The target is Small ubiquitin-related modifier (SUMO), from Mesangiospermae.

Target sequence: MSGIPNSEQEETKPSTDQLVHINLKVKDQNQNEVFFRIKRNTQLKKLMTAYCDRQSVDPNTIVFLFDGRRLKETQTPEELDMEDGDEIDAMLHQTGGSTI

Starting nanobody, numbered sequentially along the chain: QVQLQESGGGLVQAGGSLRLSCAASGNLRSNAIMGWYRQAPGKEREFVAGITSGGSTDYADSVKGRFTISRDNAKNTVYLQMNSLKPEDTAVYYCAVDNGRSGWDVVAFDYWGQGTQVTVSS

Modelled complex:
């Protein structure tokens, strides 16, 4: 607890709007976009599940990337320092016998 | 399926007010989340406000204190009262709905209206 000083001047974190949502956009390879609002402490599994359900795609066929890095289901926007308006790429993951 | 029809846009002088309405038709679920986005020329579409069926609200920082979102669940209609309008509020305003497939932790707006133009002149 002593490690939560005024570092970063987190002047906006305990805002009057207790539920801090940020806007994220998920864009696929065809430039289709889905707009999300997600709480910063919510695991990205919820976003990934919502996206795949809405797009009627098998979750095992999709890789989500942020800044070129593969997202993990247990990560949160807060842990990744995602900002309002950030983009996530939804890429078709090849499940065939290729090592590449 | 859900269809959305916006109304109430127009031209207003800075400092003025407008009230937007968006009526939802089709199979709107009782736990649907309704909201407003806007897109100014040359800018990306941005969130304005959202509201749950229970009345919980969320606002973009740029509109807090000036805009009020409300809804009439019996009419499946969401409203945006816009007060103290500024030229930077000029945009096409879009009604958007998450038709009960997500929770408030993750809202995914699947249904969109055609947009209504709001122009604020100085």
């Amino acid at each position: 607890m002593s490690g939560i000083p005024n570092s970063e001047q987190e002047e906006t974190k305990p805002s009057t709007d207790q539920l801090v949502h940020i806007n994220l956009k998920v864009k696929d390879q065809n430039q289709n976009e889905v707009f999300f609002r997600i709480k910063r402490n919510t695991q990205l599994k919820k976003l990934m599940t919502a996206y795949c359900d809405r797009q009627s795609v098998d979750p095992n066929t999709i890789v989500f990337l942020f800044d070129g890095r593969r997202l993990k289901e247990t990560q949160t926007p807060e842990e990744l320092d995602m900002e309002d308006g950030d983009e996530i790429d939804a890429m078709l993951h090849q499940t065939g016998g290729s090592t590449i | 399926q859900v269809q959305l029809q916006e109304s109430g846009g127009g031209l207003v002088q800075a400092g003025g007010s407008l009230r937007l309405s968006c009526a939802a038709s089709g199979n709107l679920r009782s736990n649907a989340i309704m909201g407003w986005y806007r897109q100014a020329p040359g800018k990306e579409r941005e969130f304005v406000a959202g509201i749950t069926s229970g009345g919980s609200t969320d606002y973009a920082d740029s509109v807090k204190g000036r805009f009020t979102i409300s809804r009439d669940n019996a009419k499946n209609t969401v409203y945006l009262q816009m007060n103290s309008l500024k030229p930077e509020d000029t945009a096409v305003y879009y009604c958007a709905v998450d038709n009960g497939r997500s929770g408030w932790d993750v809202v995914a707006f699947d249904y969109w209206g055609q947009g209504t133009q709001v122009t604020v002149s100085s």

All structures and binding outcomes here are computed predictions, with no affinity measurement behind them.

The first trial makes D105->Y and A108->W in the binder's CDR3, and predicted affinity falls sharply. In the starting design, our baseline, D105 forms salt bridges with target K39 and K46, while A108 rests against target F36 and R54. The variant cannot be placed reliably, so its contacts are unknown. Lost charge pairing and crowding by tryptophan are both plausible causes.

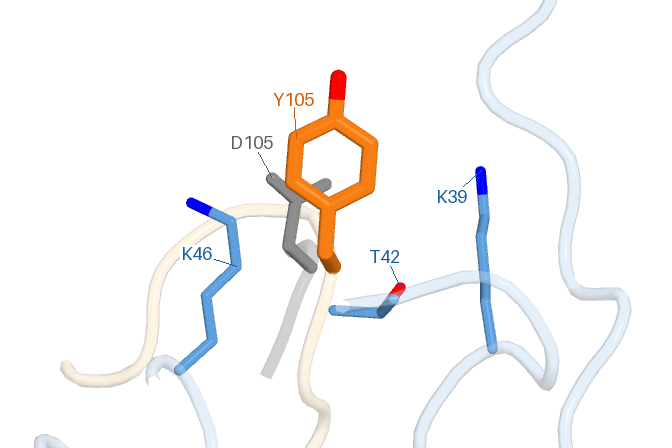
D105->Y beside target K39, T42 and K46, with the old side chain in gray, the new one in orange and target residues in blue. Each close-up shows one of several predicted models, with close polar atoms joined by dashes; the discussion ignores those that don't recur across predictions.

With D105->G and F109->Y, the modelled interface deteriorates. Both positions keep their backbone hydrogen bonds to a target strand, 105 with K39 and 109 with F35, and the tyrosine adds contact with target R37. Glycine has no side chain, however, and both lysine salt bridges disappear. That loss seems the likelier cost.

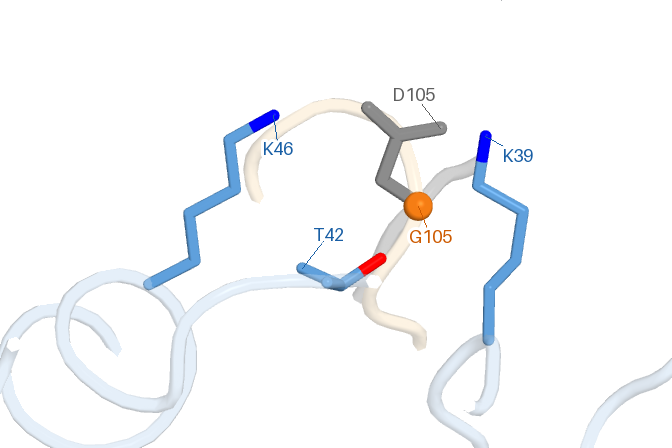
D105->G with target K39, T42 and K46.

Next come T57->G in CDR2 and R101->E and V107->S in CDR3. Predicted affinity falls steeply, with no dependable binding mode. Baseline T57 makes no lasting contact, R101 pairs with D53 on the target's helix, and V107 bonds backbone to backbone with target R37. Glutamate could repel D53, and serine favors strand geometry less than valine does, but these effects cannot be separated.

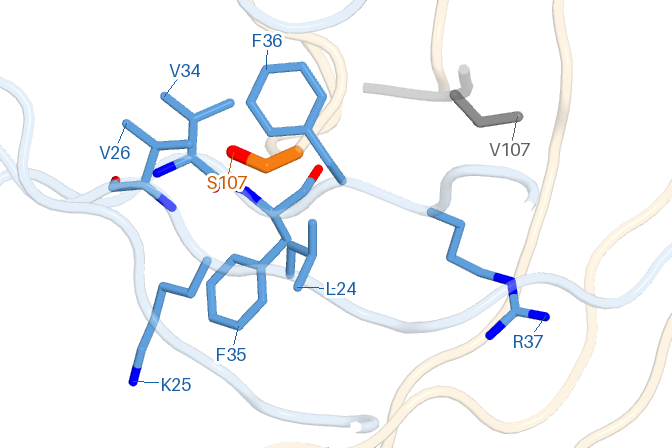
V107->S, laid onto the baseline pose, with target L24 to V26 and V34 to R37.

The pair R101->K and V106->T makes the modelled interface deteriorate. Lysine keeps the salt bridge to target D53, and binder A108 gains a backbone hydrogen bond to target R54. Threonine touches the same target residues as valine: F36, I38, K46 and L47. The contacts show no obvious loss, though a hydroxyl may be costly in this largely nonpolar groove between strand and helix.

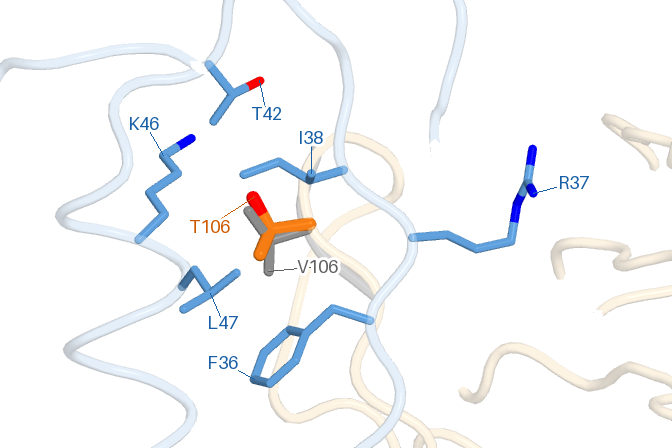
V106->T among target F36, R37, I38, T42, K46 and L47.

Predicted affinity falls in the trial of Y59->N and S102->Y. Position 59, in CDR2, has no consistent target contact with either residue. Binder S102 hydrogen-bonds to target R54, whereas tyrosine lies against target A50 and bonds to D53. Binder R101 also loses its packing against R54. The new contacts may not make up for the weaker hold on that arginine.

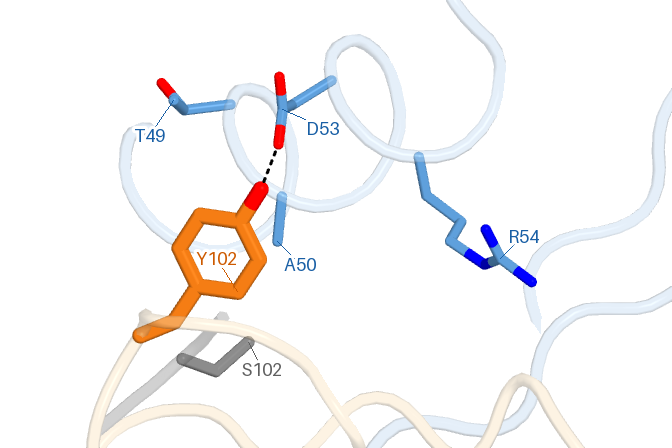
S102->Y near target T49, A50, D53 and R54.

When D98->Q, D105->L and F109->L are combined, the modelled interface deteriorates severely, leaving no trustworthy pose. Baseline D98 forms a salt bridge with target R54, so this trial removes acids facing both that arginine and the two lysines. Leucine could in principle keep the backbone bond from 109 to target F35, which makes the missing charges the more natural suspects.

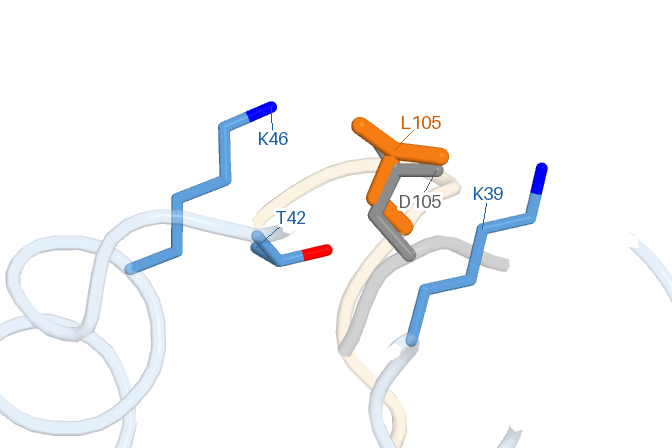
D105->L with target K39, T42 and K46.

The substitutions D58->N and S102->E bring a large fall in predicted affinity. In CDR2, the salt bridge from 58 to target R37 becomes a hydrogen bond. Glutamate at 102 loses serine's bond to target R54 and finds no stable partner. An acid might seem a good match for arginine, but it needs the right geometry, and the target's acidic D53 lies next to R54.

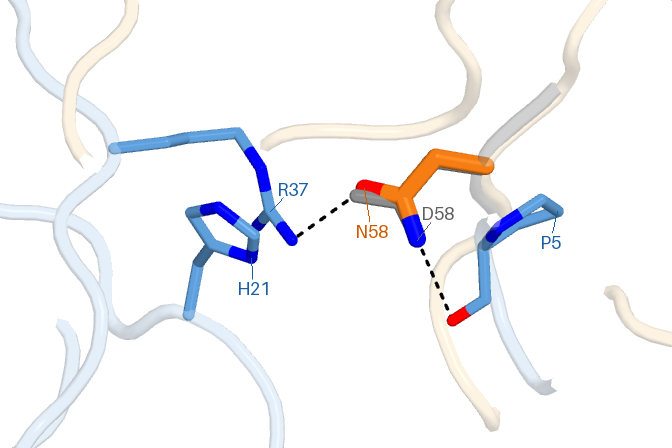
D58->N, with the old binder laid onto the new pose, near target P5, H21 and R37.

A trial of D58->Y, S102->D and D110->P sees the modelled interface deteriorate drastically, and the binder's position becomes uncertain. In the baseline, D58 pairs with target R37, while S102 and D110 engage target R54 through a hydrogen bond and a salt bridge. All these side chains change at once, and proline may also distort the end of CDR3.

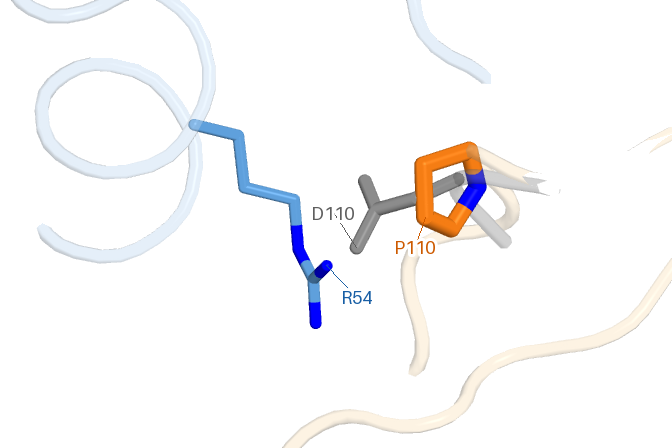
D110->P beside target R54.

With D58->N and F109->V, predicted affinity rises. Valine keeps the backbone bond to target F35 and now also nestles against that residue. Its branched side chain suits an extended strand, which may help CDR3 lie along the target. N58 gives up the salt bridge and only grazes target H21 and R37, so that bridge appears dispensable. Like-charge approaches also vanish, between binder E44 and target E87 and between binder R101 and target R54.

Neither substitution is tested alone, but tolerance of N58 here points to S102->E as the likelier problem in the earlier pairing. N58 and V109 both enter the baseline.

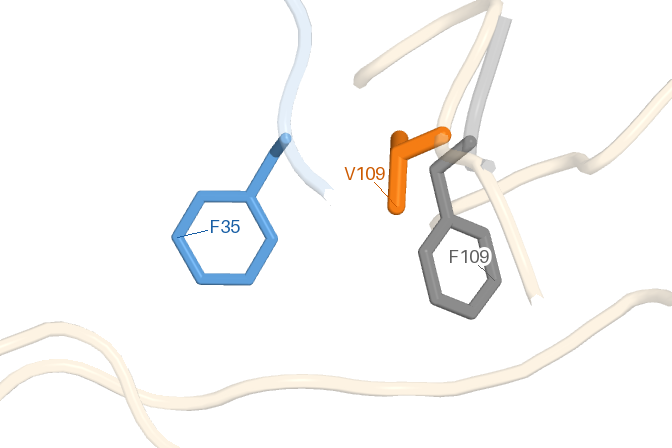
F109->V beside target F35.

Making D98->N and D110->Q causes predicted affinity to fall sharply. Both aspartates form salt bridges with target R54, and the variant yields no reliable complex. Amides can still hydrogen-bond but carry no charge, suggesting that R54 needs at least one acidic partner.

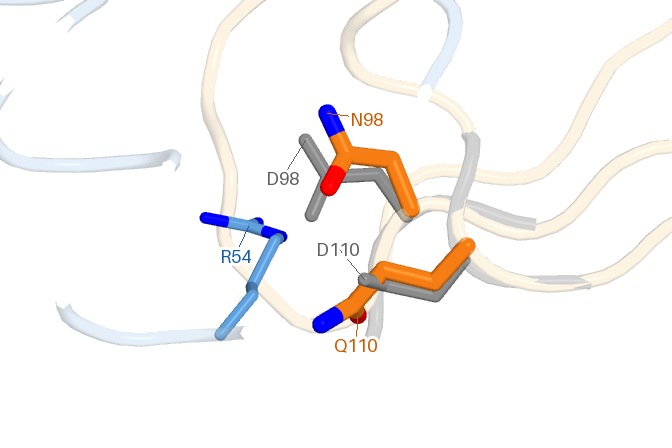
D110->Q and D98->N, laid onto the baseline pose, beside target R54.

The modelled interface deteriorates greatly with A108->F and V109->F. F108 retains contact with target F36 and R54 and reaches A50, but the binder shifts. Position 109 loses its backbone bond and packing with target F35 and meets R37 instead. Binder D98 loses its salt bridge to R54, and binder E44 approaches the like-charged target E33. Since F109 made that backbone bond in the starting design, bulk at 108 probably drives the displacement.

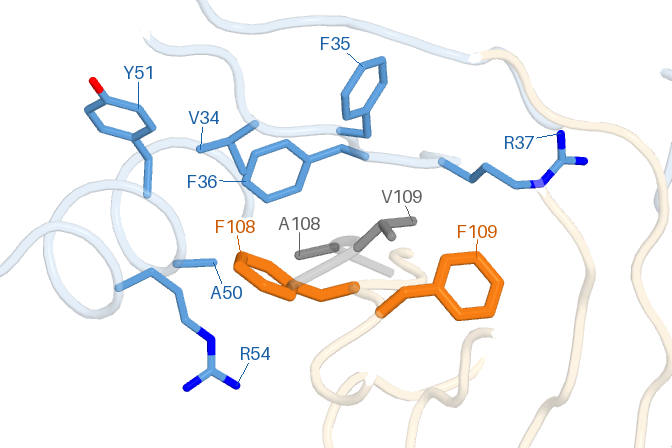
A108->F and V109->F with target V34 to R37, A50, Y51 and R54.

For W104->L with D105->S, predicted affinity falls. W104 has a backbone hydrogen bond to target H21, whereas leucine makes no persistent contact. Serine at 105 touches target K46 but loses both salt bridges and the backbone bond to K39. Binder R101 also moves close to the positive target R54 again. This stretch of CDR3 seems to lose its anchoring, through either substitution or both.

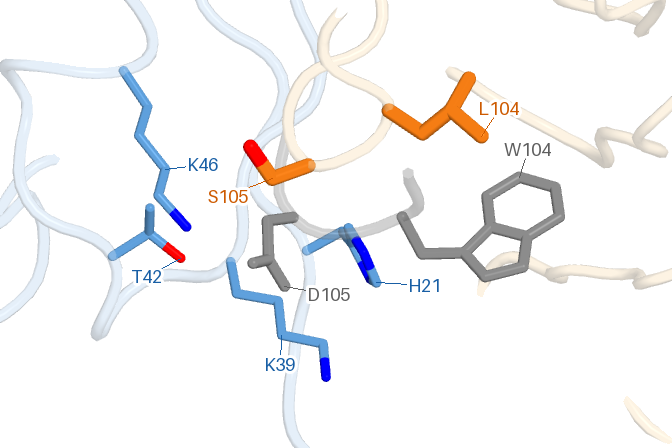
D105->S and W104->L near target H21, K39, T42 and K46.

The next trial pairs D98->E with V107->D, and the modelled interface deteriorates so far that no convincing pose emerges. Glutamate retains the charge that pairs with target R54 but adds length. Aspartate is a poor strand former and may disturb the backbone bond from 107 to target R37. Both replacements of V107 accompany heavy losses, though neither is isolated.

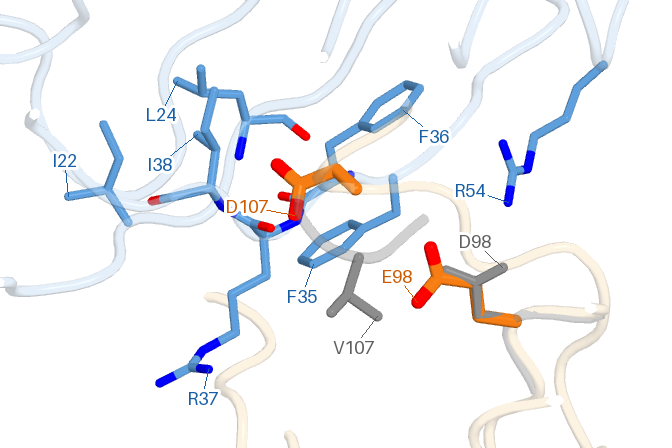
V107->D and D98->E, laid onto the baseline pose, with target I22, L24, F35 to I38 and R54.

Predicted affinity falls heavily with A108->Y, V109->F and D110->T, again without a credible placement. In the baseline, A108 sits against target F36 and R54, V109 lies along F35, and D110 pairs with R54. The result resembles the other trials with an aromatic residue at 108, so crowding is a reasonable guess, and little can be learned about threonine at 110.

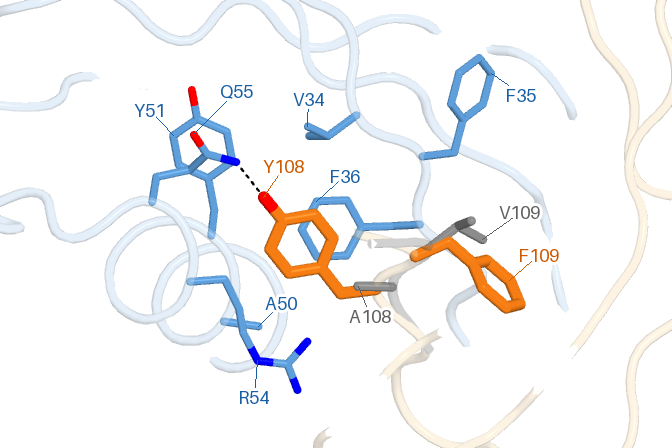
A108->Y and V109->F with target V34 to F36, A50, Y51, R54 and Q55.

Combining S102->R, V106->I and A108->S makes the modelled interface deteriorate markedly. S102 only brushes target R54 in this baseline, and arginine instead leans on target A50. Isoleucine keeps valine's neighbors in the groove, while S108 retains target F36 but loses R54. Binder D61 gains contact with target Q18, but the salt bridge from binder D98 to R54 breaks. Disruption around R54 is a plausible cause.

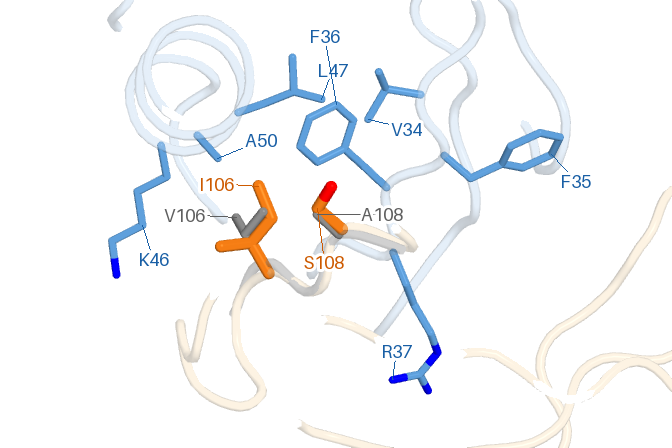
V106->I and A108->S with target V34 to R37, K46, L47 and A50.

After S102->N, D105->S and V109->T, predicted affinity falls a long way and the model cannot settle on a pose. Asparagine enlarges a residue that only skims target R54. Serine removes the charge facing target K39 and K46, and threonine puts a hydroxyl where valine meets target F35. Even modest changes in size can apparently be costly when charge and polarity change too.

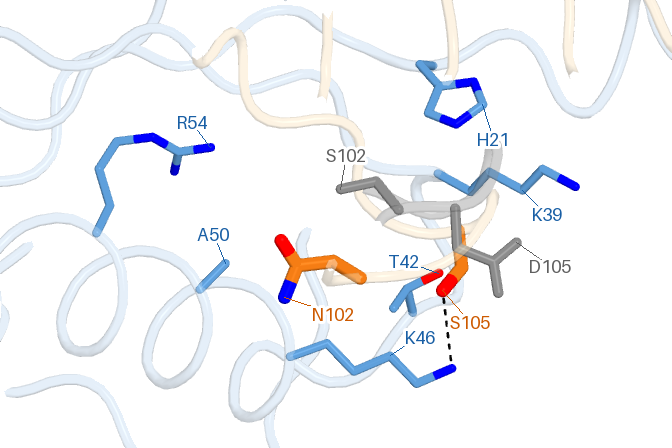
D105->S and S102->N near target H21, K39, T42, K46, A50 and R54.

The trial of L28->I, A32->S and D110->T makes the modelled interface improve. The two CDR1 positions have no regular target contact before or after, so any effect of theirs is probably indirect. T110 gives up the salt bridge to target R54 but stays against it and adds contact with target V34, which suits threonine's methyl group. With binder D98 still present, a second acid appears unnecessary. The gain belongs to the set, and all three substitutions join the baseline.

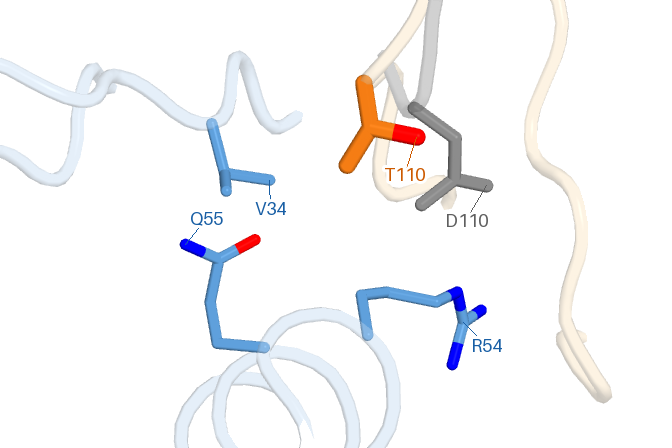
D110->T with target V34, R54 and Q55.

With R101->Y and T110->S, predicted affinity rises. Position 101 has only marginal contact with target R54 before and after, and S110 just grazes target V34 and Q55. The gains lie elsewhere: binder G100 forms a backbone hydrogen bond to target R54, and binder S102 forms one to target K46, although binder A108 loses contact with R54. Removing a positive charge near R54 and trimming 110 may let the loop settle against the helix. Both substitutions are carried forward.

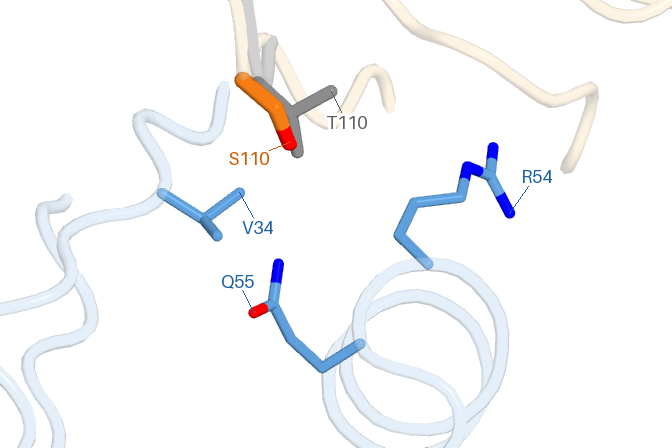
T110->S with target V34, R54 and Q55.

Under Y101->F, D105->L and A108->V, the modelled interface deteriorates sharply. Phenylalanine, like tyrosine, hardly meets target R54, and V108 adds contact with R54 while keeping target F36. L105 retains its backbone bond and packing with target K39 but loses the salt bridge and packing with K46. Also lost are binder S102's bond to K46, binder R29's salt bridge to target D53 and binder Y37's contact with target R37. Leucine cannot pair with a charge, and the weaker hold on the helix probably contributes.

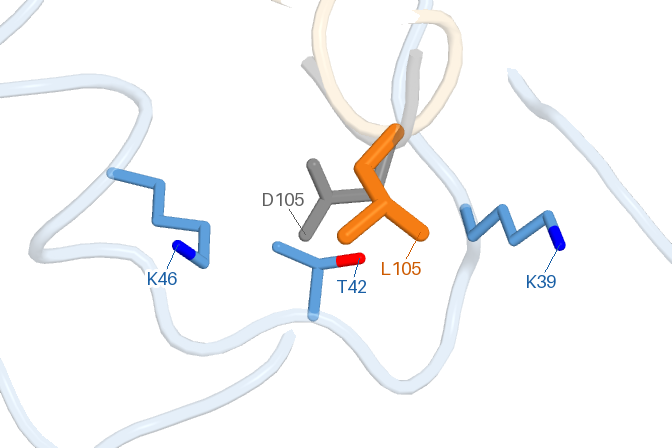
D105->L with target K39, T42 and K46.

The best design overall is therefore the baseline reached with R101->Y and T110->S. Relative to the start, it carries L28->I, A32->S, D58->N, R101->Y, F109->V and D110->S. Its predicted affinity is far higher, and its interface is modelled with confidence.

Final sequence: QVQLQESGGGLVQAGGSLRLSCAASGNIRSNSIMGWYRQAPGKEREFVAGITSGGSTNYADSVKGRFTISRDNAKNTVYLQMNSLKPEDTAVYYCAVDNGYSGWDVVAVSYWGQGTQVTVSS

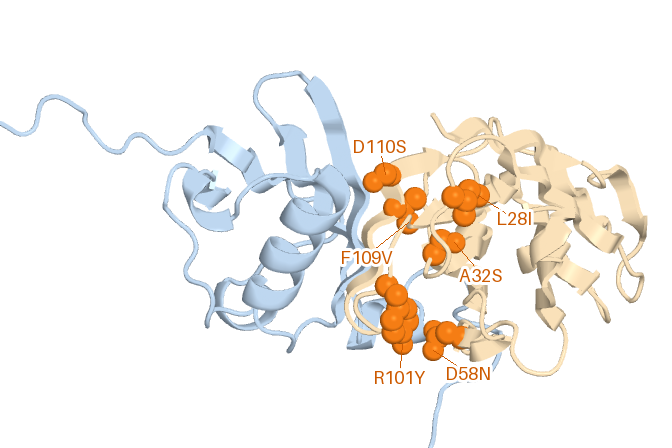
The whole final complex, with the target pale blue, the binder pale orange and side chains that differ from the start as orange spheres.

The predictions favor a CDR3 that runs along the target's strand, with backbone bonds from binder 105, 107 and 109 to target K39, R37 and F35. Valine suits 107 and 109, and also 106, where it sits against target F36, I38 and K46. Alanine is the preferred residue at 108, beside target F36. Framework residues Y37, F47 and W112 of the binder supply aromatic surfaces against target F35 and R37.

On the helix side, the predictions favor aspartate at binder 105 for target K46 and at 98 for target R54, supported by hydrogen bonds from G100 and S102 and by binder R29 pairing with target D53. Not every salt bridge is needed: the best design has neutral residues at 58 and 101, and a small hydroxyl-bearing one at 110.

Most substitutions are tested in groups, so the cautions rest on recurring patterns. The predictions argue against replacing D98 or D105, enlarging S102, putting bulk at 108, or introducing polar side chains at 106 and 107. They favor compact residues that preserve the strand pairing, with acids placed to meet the target's K46 and R54.